# Minibinder substitutions against a GmrSD N-terminal domain-containing protein

The target is GmrSD restriction endonucleases N-terminal domain-containing protein.

Target sequence: MSNRIRNAQIFDPRTGEYPVDMYIRWIIGGELDFDANYQREYVWGHEEQQAFLNVVISGFPIGSVALAKAPDWCSRELPYIEVVDGKQRLTTLKKFITNEIPIILADGPLYWRDMTRAEQLAFGRRPLPAIVLDEVTYKDRLAYFMAVNFTGVPQSEEHKRHVMQLMEAAQ

Starting binder: MEELSKEELYDAHEAALYRAEESGDPRADRLYTALFDSDPKTIEEVAEIAAEFLDMDEEEILEYLEEARQ

Folding the sequences together gives this model.
């Protein structure tokens, strides 16, 4: 009898323990493809942008992005890394490092260009882990996208308010 | 060999990238990706990965990385 669990395996992913600086280099180098035909357009506004950027500087990443690297990536023309999950987050990062948006701190807006070299280095050392899908087909990328984006039960606004009230009381 | 701290690894990655750029090899632009995909933990591993990726002398790269740490 063949191993029915092993035979059901579609993905053999690995995790990349990547600093934000790796994504900055990829963005600047044009190495990321944000526009796979199954991706929606960029839709984040100010609140989502600031929530993400503040999670990055605090050291609590929201969660992994998912990337698919072309098997011929060493010689392939740009781009060679497809963003399968995390387009909103990585586009927000791009907007910050290109000075389109700031991080809003207690003492006001902070643009990337106005950060000291030490501050830029500290930002780049924050973690933003990835699930890496090496040598996967287009169909597999669609299956991954569906599994990540359209399964599960979202937390309610009521539950979110509950946790926020607990946070306020704990201060 | 000695495992480096995250900061020491980032410094070694930077030095390797600088050396690769000096070589003029067109693959130098992608060494960063190769290094993080391989997840080296020691300066010797960084040198080995860079040498293999760029078809360069490993001991030359290692010497360069050690000098950069000084």
């Amino acid at each position: 009898m063949s191993n029915r669990i092993r035979n059901a395996q579609i993905f053999d992913p690995r995790t990349g323990e990547y600093p934000v600086d790796m994504y900055i280099r990829w963005i600047i180098g044009g190495e990321l493809d944000f526009d796979a035909n199954y991706q929606r357009e960029y839709v984040w506004g100010h609140e989502e942008q600031q929530a993400f950027l503040n999670v990055v500087i605090s050291g609590f990443p929201i969660g992994s992005v998912a990337l698919a690297k072309a098997p011929d990536w060493c010689s392939r023309e740009l781009p060679y890394i497809e963003v399968v999950d995390g387009k909103q987050r990585l586009t927000t990062l791009k907007k910050f490092i290109t000075n389109e948006i700031p991080i809003i701190l207690a003492d006001g807006p902070l643009y990337w260009r106005d950060m000291t070299r030490a501050e830029q280095l500290a930002f780049g050392r924050r973690p933003l882990p990835a699930i890496v899908l090496d040598e996967v087909t287009y169909k597999d990328r669609l299956a991954y996208f569906m599994a990540v984006n359209f399964t599960g039960v979202p937390q309610s606004e009521e539950h979110k308010r509950h946790v926020m009230q607990l946070m306020e009381a704990a201060q | 060999m000695e495992e480096l701290s995250k900061e020491e690894l980032y410094d070694a990655h930077e030095a390797a990238l600088y050396r690769a750029e000096e070589s003029g090899d067109p693959r130098a632009d992608r060494l960063y990706t190769a290094l993080f995909d391989s997840d080296p933990k020691t300066i010797e591993e960084v040198a080995e990965i860079a040498a293999e990726f760029l078809d360069m002398d490993e001991e030359e790269i290692l010497e360069y990385l050690e000098e950069a740490r000084q």

Nothing here has been assayed; all structures and effects on binding are computed predictions.

## E14Y/T33M

Following E14Y/T33M, the complex shows about the same predicted binding as the starting design, which remains the reference. On binder helix 1, Tyr14 replaces a like-charge approach to target Asp21 with a hydrogen bond, but gives up the salt bridge to target Arg25, which binder Glu21 takes over. On helix 2, Met33 trades hydrogen bonds to target Trp26 and Tyr80 for wider packing. The pose shifts, and gains may offset losses.

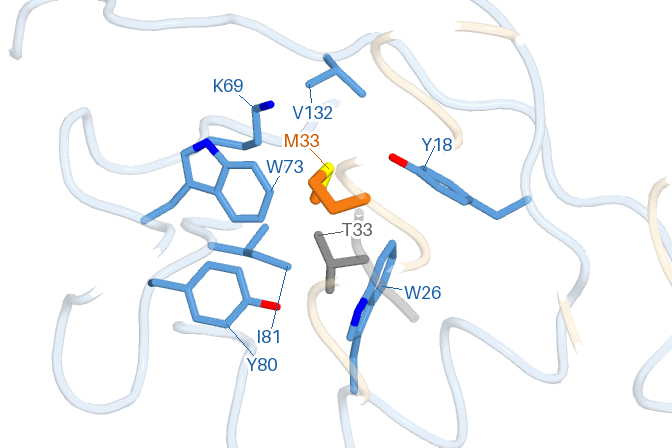
T33M, old side chain gray and new orange, with target residues including Trp26, Trp73 and Tyr80 in blue. Here and below, any dashes link polar atoms that lie close in one sampled model; only those that persist from model to model count as bonds in the text.

## Y32H/T33Q/F53V

Note on Y32H/T33Q/F53V: it greatly weakens predicted affinity. In the reference, binder Tyr32 rests against target Met22 and Arg25, and Phe53, on helix 3, against target Trp73 and Cys74. Shrinking both while altering Thr33 may remove too much support, but the candidate cannot be placed reliably.

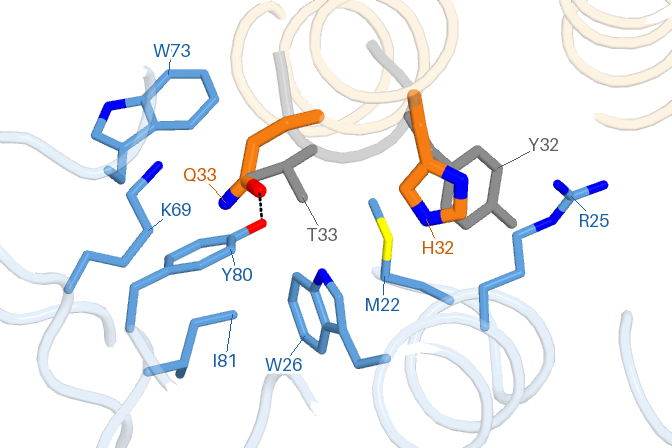
T33Q and Y32H with target Met22, Arg25 and Trp26.

## Y32L/F36Y

It seems that Y32L/F36Y, placed in the reference, is favorable to predicted binding. Leu32 still meets target Met22 and Arg25 but loses the hydrogen bond to Asp21. Tyr36 covers target Tyr18, Pro19 and Met22, as phenylalanine does. These contacts do not explain the gain. The candidate becomes the reference.

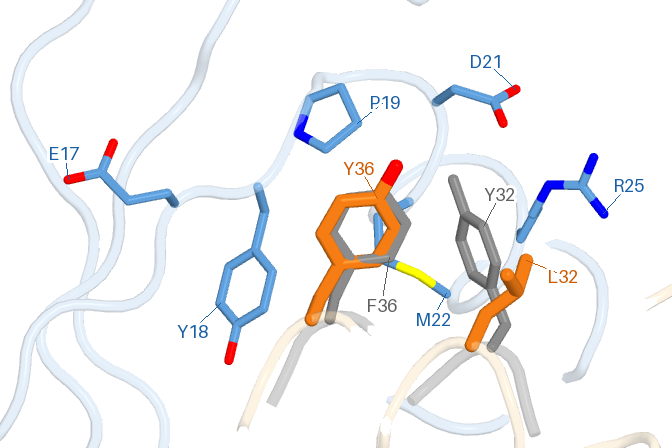
F36Y and Y32L with target Tyr18, Pro19, Met22 and Arg25.

## E7D/L17F/D37E

The predicted affinity conferred by E7D/L17F/D37E trails far behind that of the reference. Asp7 keeps the salt bridge to target Arg125, and Phe17 adds contact with target Arg25. Glu37 retains the bridges to target Arg14 and Lys69, but its longer side chain brings negative charge near target Asp134, a possible source of repulsion.

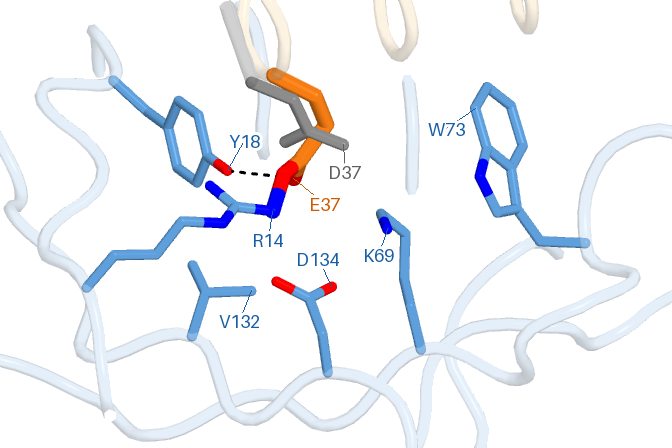
D37E with target Arg14, Lys69 and Asp134.

## E14H/Y18E/T33M

Following E14H/Y18E/T33M, the modelled complex shows impaired binding. His14 loses the salt bridge to target Arg25, Met33 again exchanges hydrogen bonds for packing, and binder position 18 has no stable contact either way. Binder Asp29 also nears target Glu31. Lost polar bonds and this like-charge pairing may both contribute.

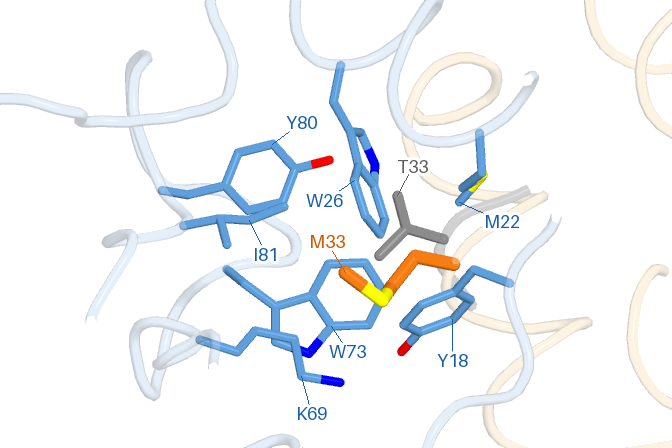
T33M with target Trp26, Lys69, Trp73 and Ile81.

## E7R/L32M

Note on E7R/L32M: it sharply lowers expected affinity, leaving no dependable model of the complex. Binder Glu7 pairs with target Arg125 in the reference, so arginine there could turn attraction into repulsion. The effect of Met32, replacing a leucine against target Met22 and Arg25, cannot be separated out.

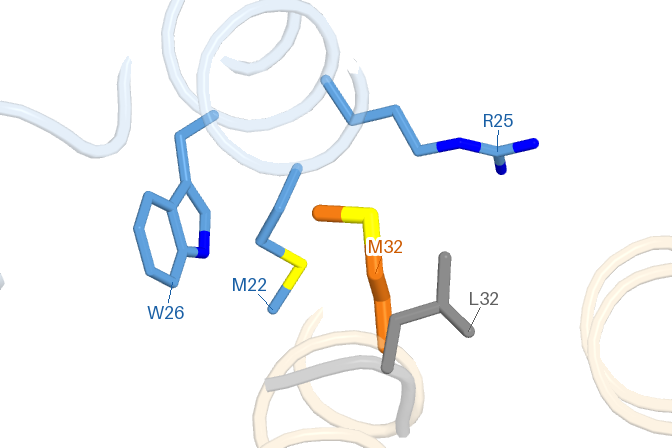
L32M with target Met22, Arg25 and Trp26.

## E7D/Y10N/R30Q

E7D/Y10N/R30Q seems strongly unfavorable to predicted binding. In the reference, binder Arg30 hydrogen-bonds to the backbone of target Trp73, Cys74 and Arg76, and binder Tyr10 to target Asp21. Shorter amides probably cannot reproduce those bonds, though the new arrangement is too uncertain to tell.

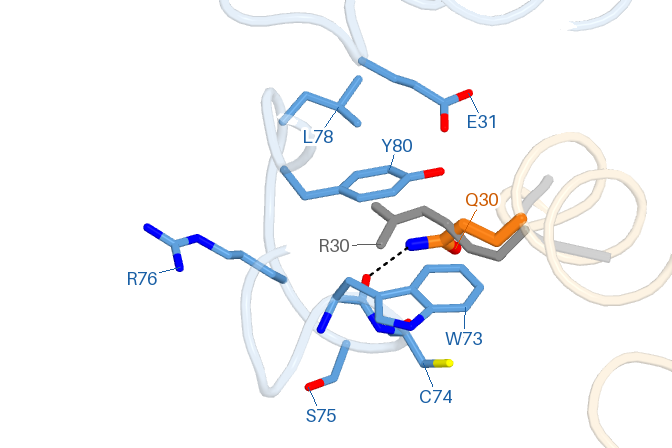
R30Q with target Trp73, Cys74 and Arg76.

## R30Q/Y36R/D37N

The computed affinity with R30Q/Y36R/D37N falls far below that of the reference. Besides removing Arg30, the candidate puts a charge where binder Tyr36 covers a largely nonpolar patch, and neutralizes the acid that bridges target Arg14 and Lys69. Any of these could matter; no trustworthy geometry emerges.

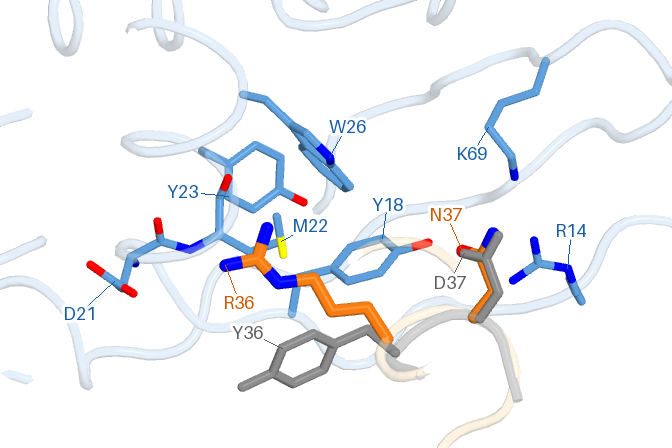
Y36R and D37N, laid onto the reference pose, with target Arg14, Tyr18, Met22 and Lys69.

## E14Q/T33F/D37A

Following E14Q/T33F/D37A, predicted binding is severely impaired. The substitutions remove the acids paired with target Arg25, Arg14 and Lys69, plus the hydroxyl bonded to target Trp26 and Tyr80. Lost charge complementarity is a plausible cause, but the binder's placement is unresolved.

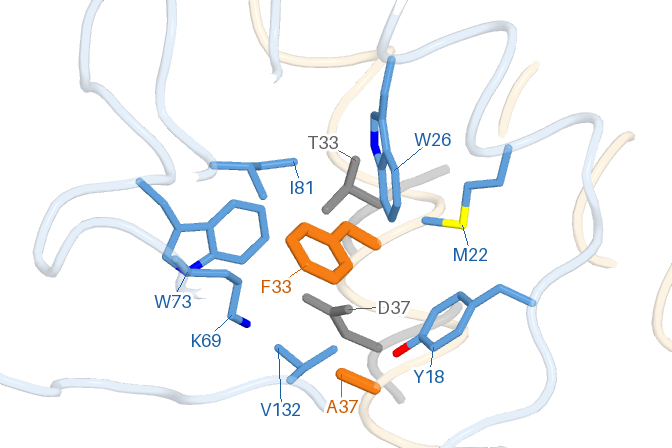
T33F and D37A with target Tyr18, Trp26 and Lys69.

## Y10F/D29N

Note on Y10F/D29N: it weakens modelled affinity. Phe10 lacks the hydroxyl that bonds to target Asp21 and lies against target Pro19 and Arg125 instead. Asn29 gains hydrogen bonds to target Glu31 and the Arg25 backbone, while binder Phe53 leaves target Trp73 and Cys74. The losses apparently outweigh the new bonds.

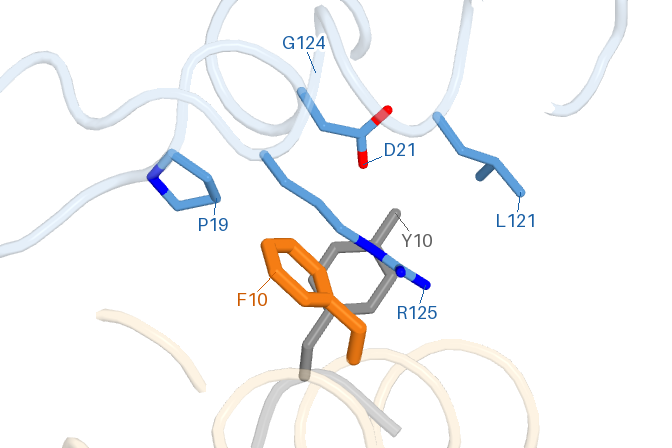
Y10F with target Pro19, Asp21 and Arg125.

## E14L/A34G

It seems that E14L/A34G is unfavorable to computed binding. Leu14 removes the like charge near target Asp21, but forfeits the bridge to Arg25 with no bond in return. Gly34, like alanine, only grazes target Trp73, and its flexibility may loosen helix 2.

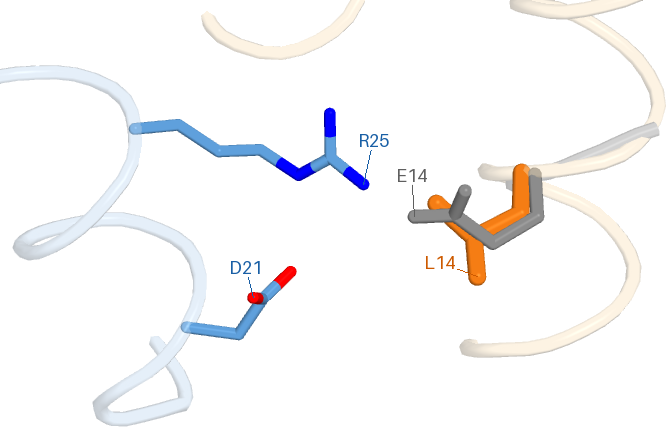
E14L with target Asp21 and Arg25.

## T33F/Y36W

The expected affinity conferred by T33F/Y36W trails that of the reference. Phe33 makes broad contact in the target pocket lined by Tyr18, Met22, Trp26, Trp73 and Tyr80, while Trp36 finds no new partners. Threonine's hydrogen bonds disappear and binder Asp29 approaches target Glu31, which may outweigh the added packing.

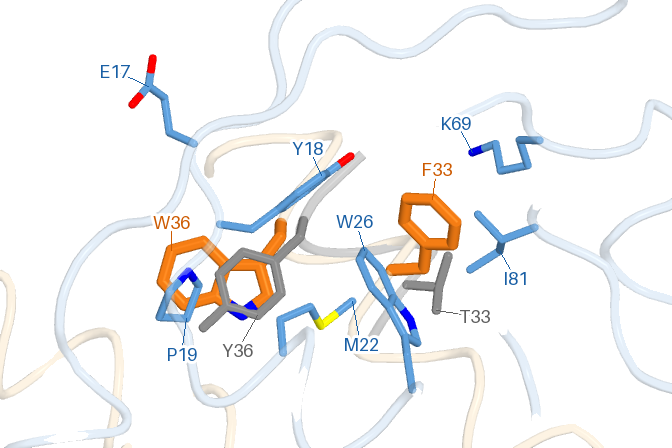
T33F and Y36W with target Tyr18, Pro19, Met22 and Trp26.

## E14Y/D29N/T33M

Following E14Y/D29N/T33M, the complex shows improved predicted binding, and this candidate becomes the reference. Tyr14 hydrogen-bonds to target Asp21, binder Glu21 takes over the bridge to target Arg25, and Met33 sits in the pocket. Asn29 bonds to target Glu31 and the Arg25 backbone.

Both earlier Met33 candidates bring binder Asp29 near target Glu31, so the neutral amide may turn a repulsion into a bond. Since D29N also appears in a weaker candidate, the benefit seems to depend on the combination.

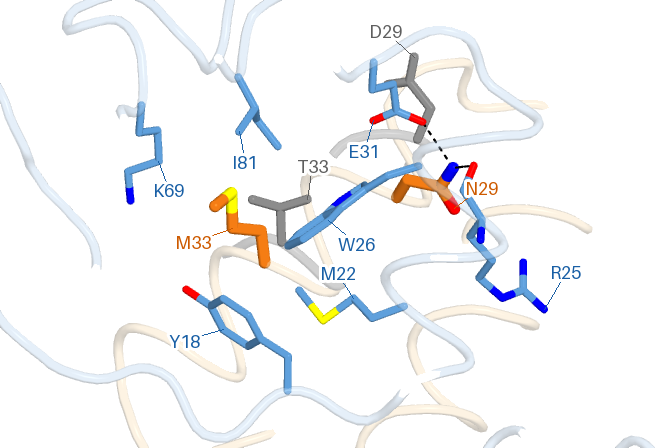
T33M and D29N with target Arg25, Trp26 and Glu31.

## Y14W/M33L

Note on Y14W/M33L: it leaves predicted affinity about as is, and the reference stands. Trp14 lies against target Pro19 and Asp21, while the hydrogen bond to Asp21 passes to binder Tyr10. Leu33 gains target Tyr18 and loses Ile81. Similar side chains appear to do similar work here.

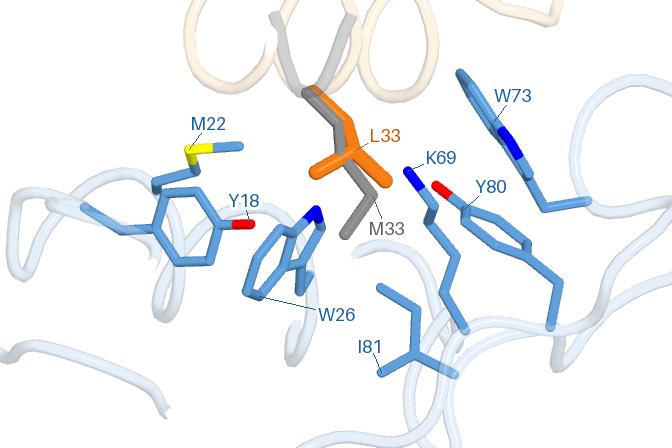
M33L with target Tyr18, Met22, Trp26 and Ile81.

## M33W/S38I

It seems that M33W/S38I favors modelled binding, and both substitutions enter the reference. Trp33 keeps methionine's partners, adds target Tyr18, Tyr80 and Val132, and hydrogen-bonds to Tyr18. An indole offers both bulk and a donor, which plausibly suits this aromatic pocket. Ile38, like serine, makes no lasting target contact, though an indirect contribution remains possible.

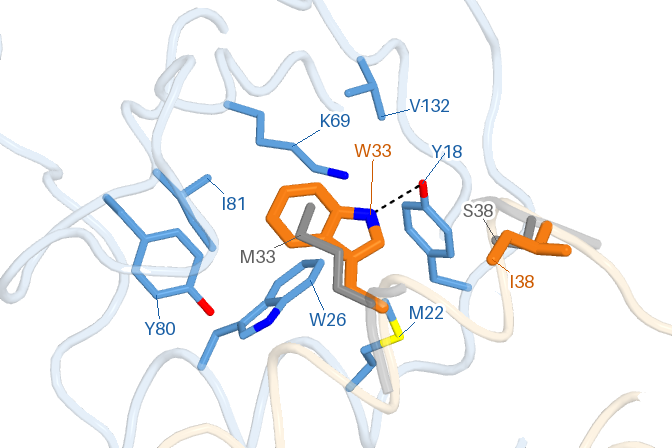
M33W and S38I with target Tyr18, Trp26, Tyr80 and Val132.

## Y10F/W33M/A34H

The computed affinity conferred by Y10F/W33M/A34H roughly equals that of the reference, which is retained. Phe10 preserves contact with target Pro19 and Arg125. Met33 gives up the bond to target Tyr18 and some pocket coverage, but binder His34 and Phe53 now lean on target Trp73, perhaps compensating.

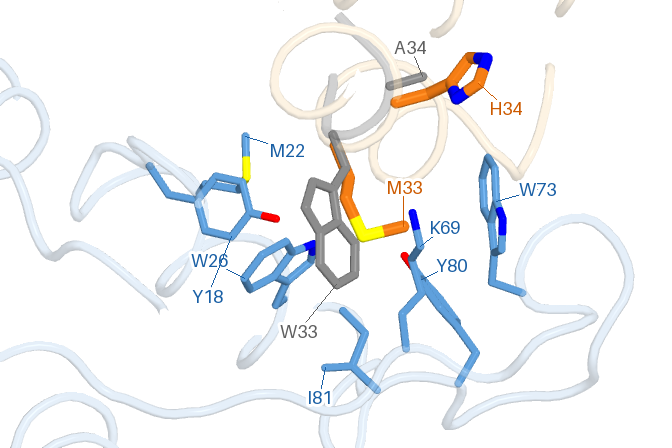
W33M and A34H with target Tyr18, Trp26 and Trp73.

## Y10F/H13K/L17F

Following Y10F/H13K/L17F, predicted binding is impaired. Phe10 loses target Pro19, and position 13 stays without stable contact. Phe17 meets target Arg25 as leucine does, but binder Glu21 loses its bridge to that arginine, possibly because the ring interferes.

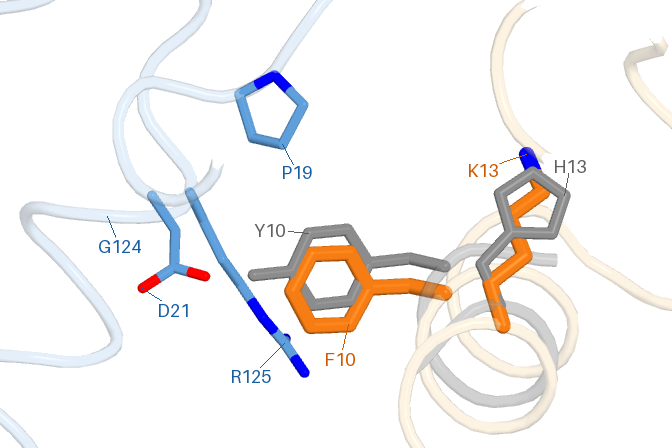
Y10F and H13K with target Pro19, Asp21 and Arg125.

## Y14H/D37A

Note on Y14H/D37A: it greatly reduces expected affinity. His14 keeps a hydrogen bond to target Asp21 but loses tyrosine's packing. Ala37 abandons target Arg14, Lys69 and Tyr18, and binder Trp33 switches its hydrogen bond from target Tyr18 to Tyr80. The missing salt bridges are a likely, though not isolated, cause.

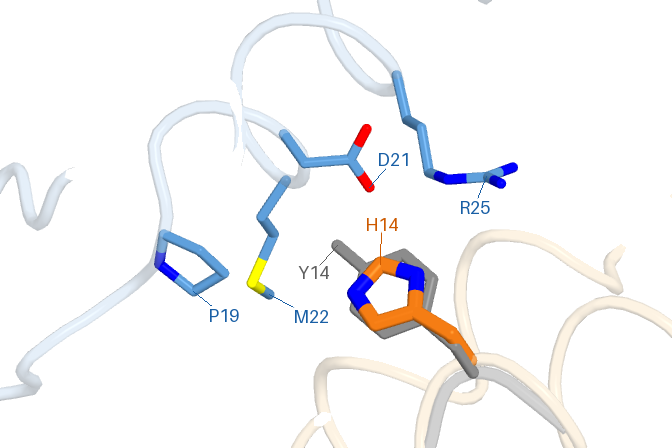
Y14H with target Pro19, Asp21 and Arg25.

## Final design and target preferences

The best design is the M33W/S38I candidate. It carries E14Y/D29N/Y32L/T33W/F36Y/S38I relative to the start and is predicted to bind far better, with a confidently modelled interface.

Final binder: MEELSKEELYDAHYAALYRAEESGDPRANRLLWALYDIDPKTIEEVAEIAAEFLDMDEEEILEYLEEARQ

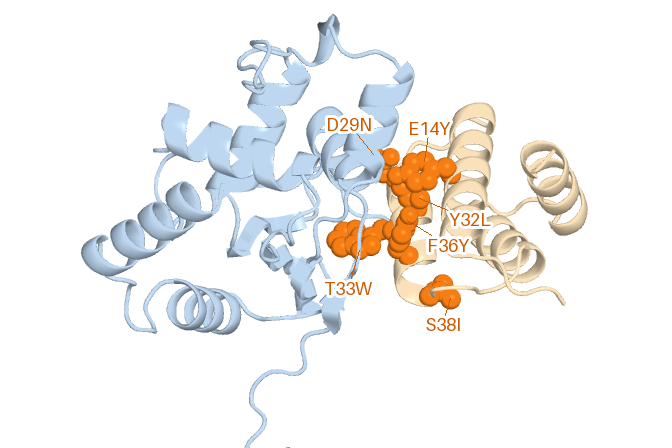
The whole final complex, target pale blue and binder pale orange, with side chains changed from the start as orange spheres.

The predictions favor an interface centered on binder helix 2. Position 33 suits tryptophan in the target's aromatic pocket, although methionine does comparably alongside Phe10 and His34. Enlarging this residue accompanies improvement only when position 29, facing target Glu31, is a neutral asparagine. Binder Leu32 and Tyr36 supply nonpolar and aromatic surface around target Met22.

Charged residues flank this core: binder Arg30 bonds to the backbone of the target's Trp73 loop, and binder Asp37 pairs with target Arg14 and Lys69. Every candidate altering either fares far worse, though always with other substitutions present.

On helix 1, the predictions favor aromatic rings at 10 and 14 near target Pro19, with a hydrogen bond to target Asp21. Binder Leu17 and Glu21 engage target Arg25, while binder Lys6 and Asp11 pair with target Glu17 and Arg125, respectively.

They argue against leaving target Arg25 without an acidic partner, bringing acids near target Glu31 or Asp134, facing target Arg125 with positive charge, and adding bulk without replacing the polar bonds it displaces.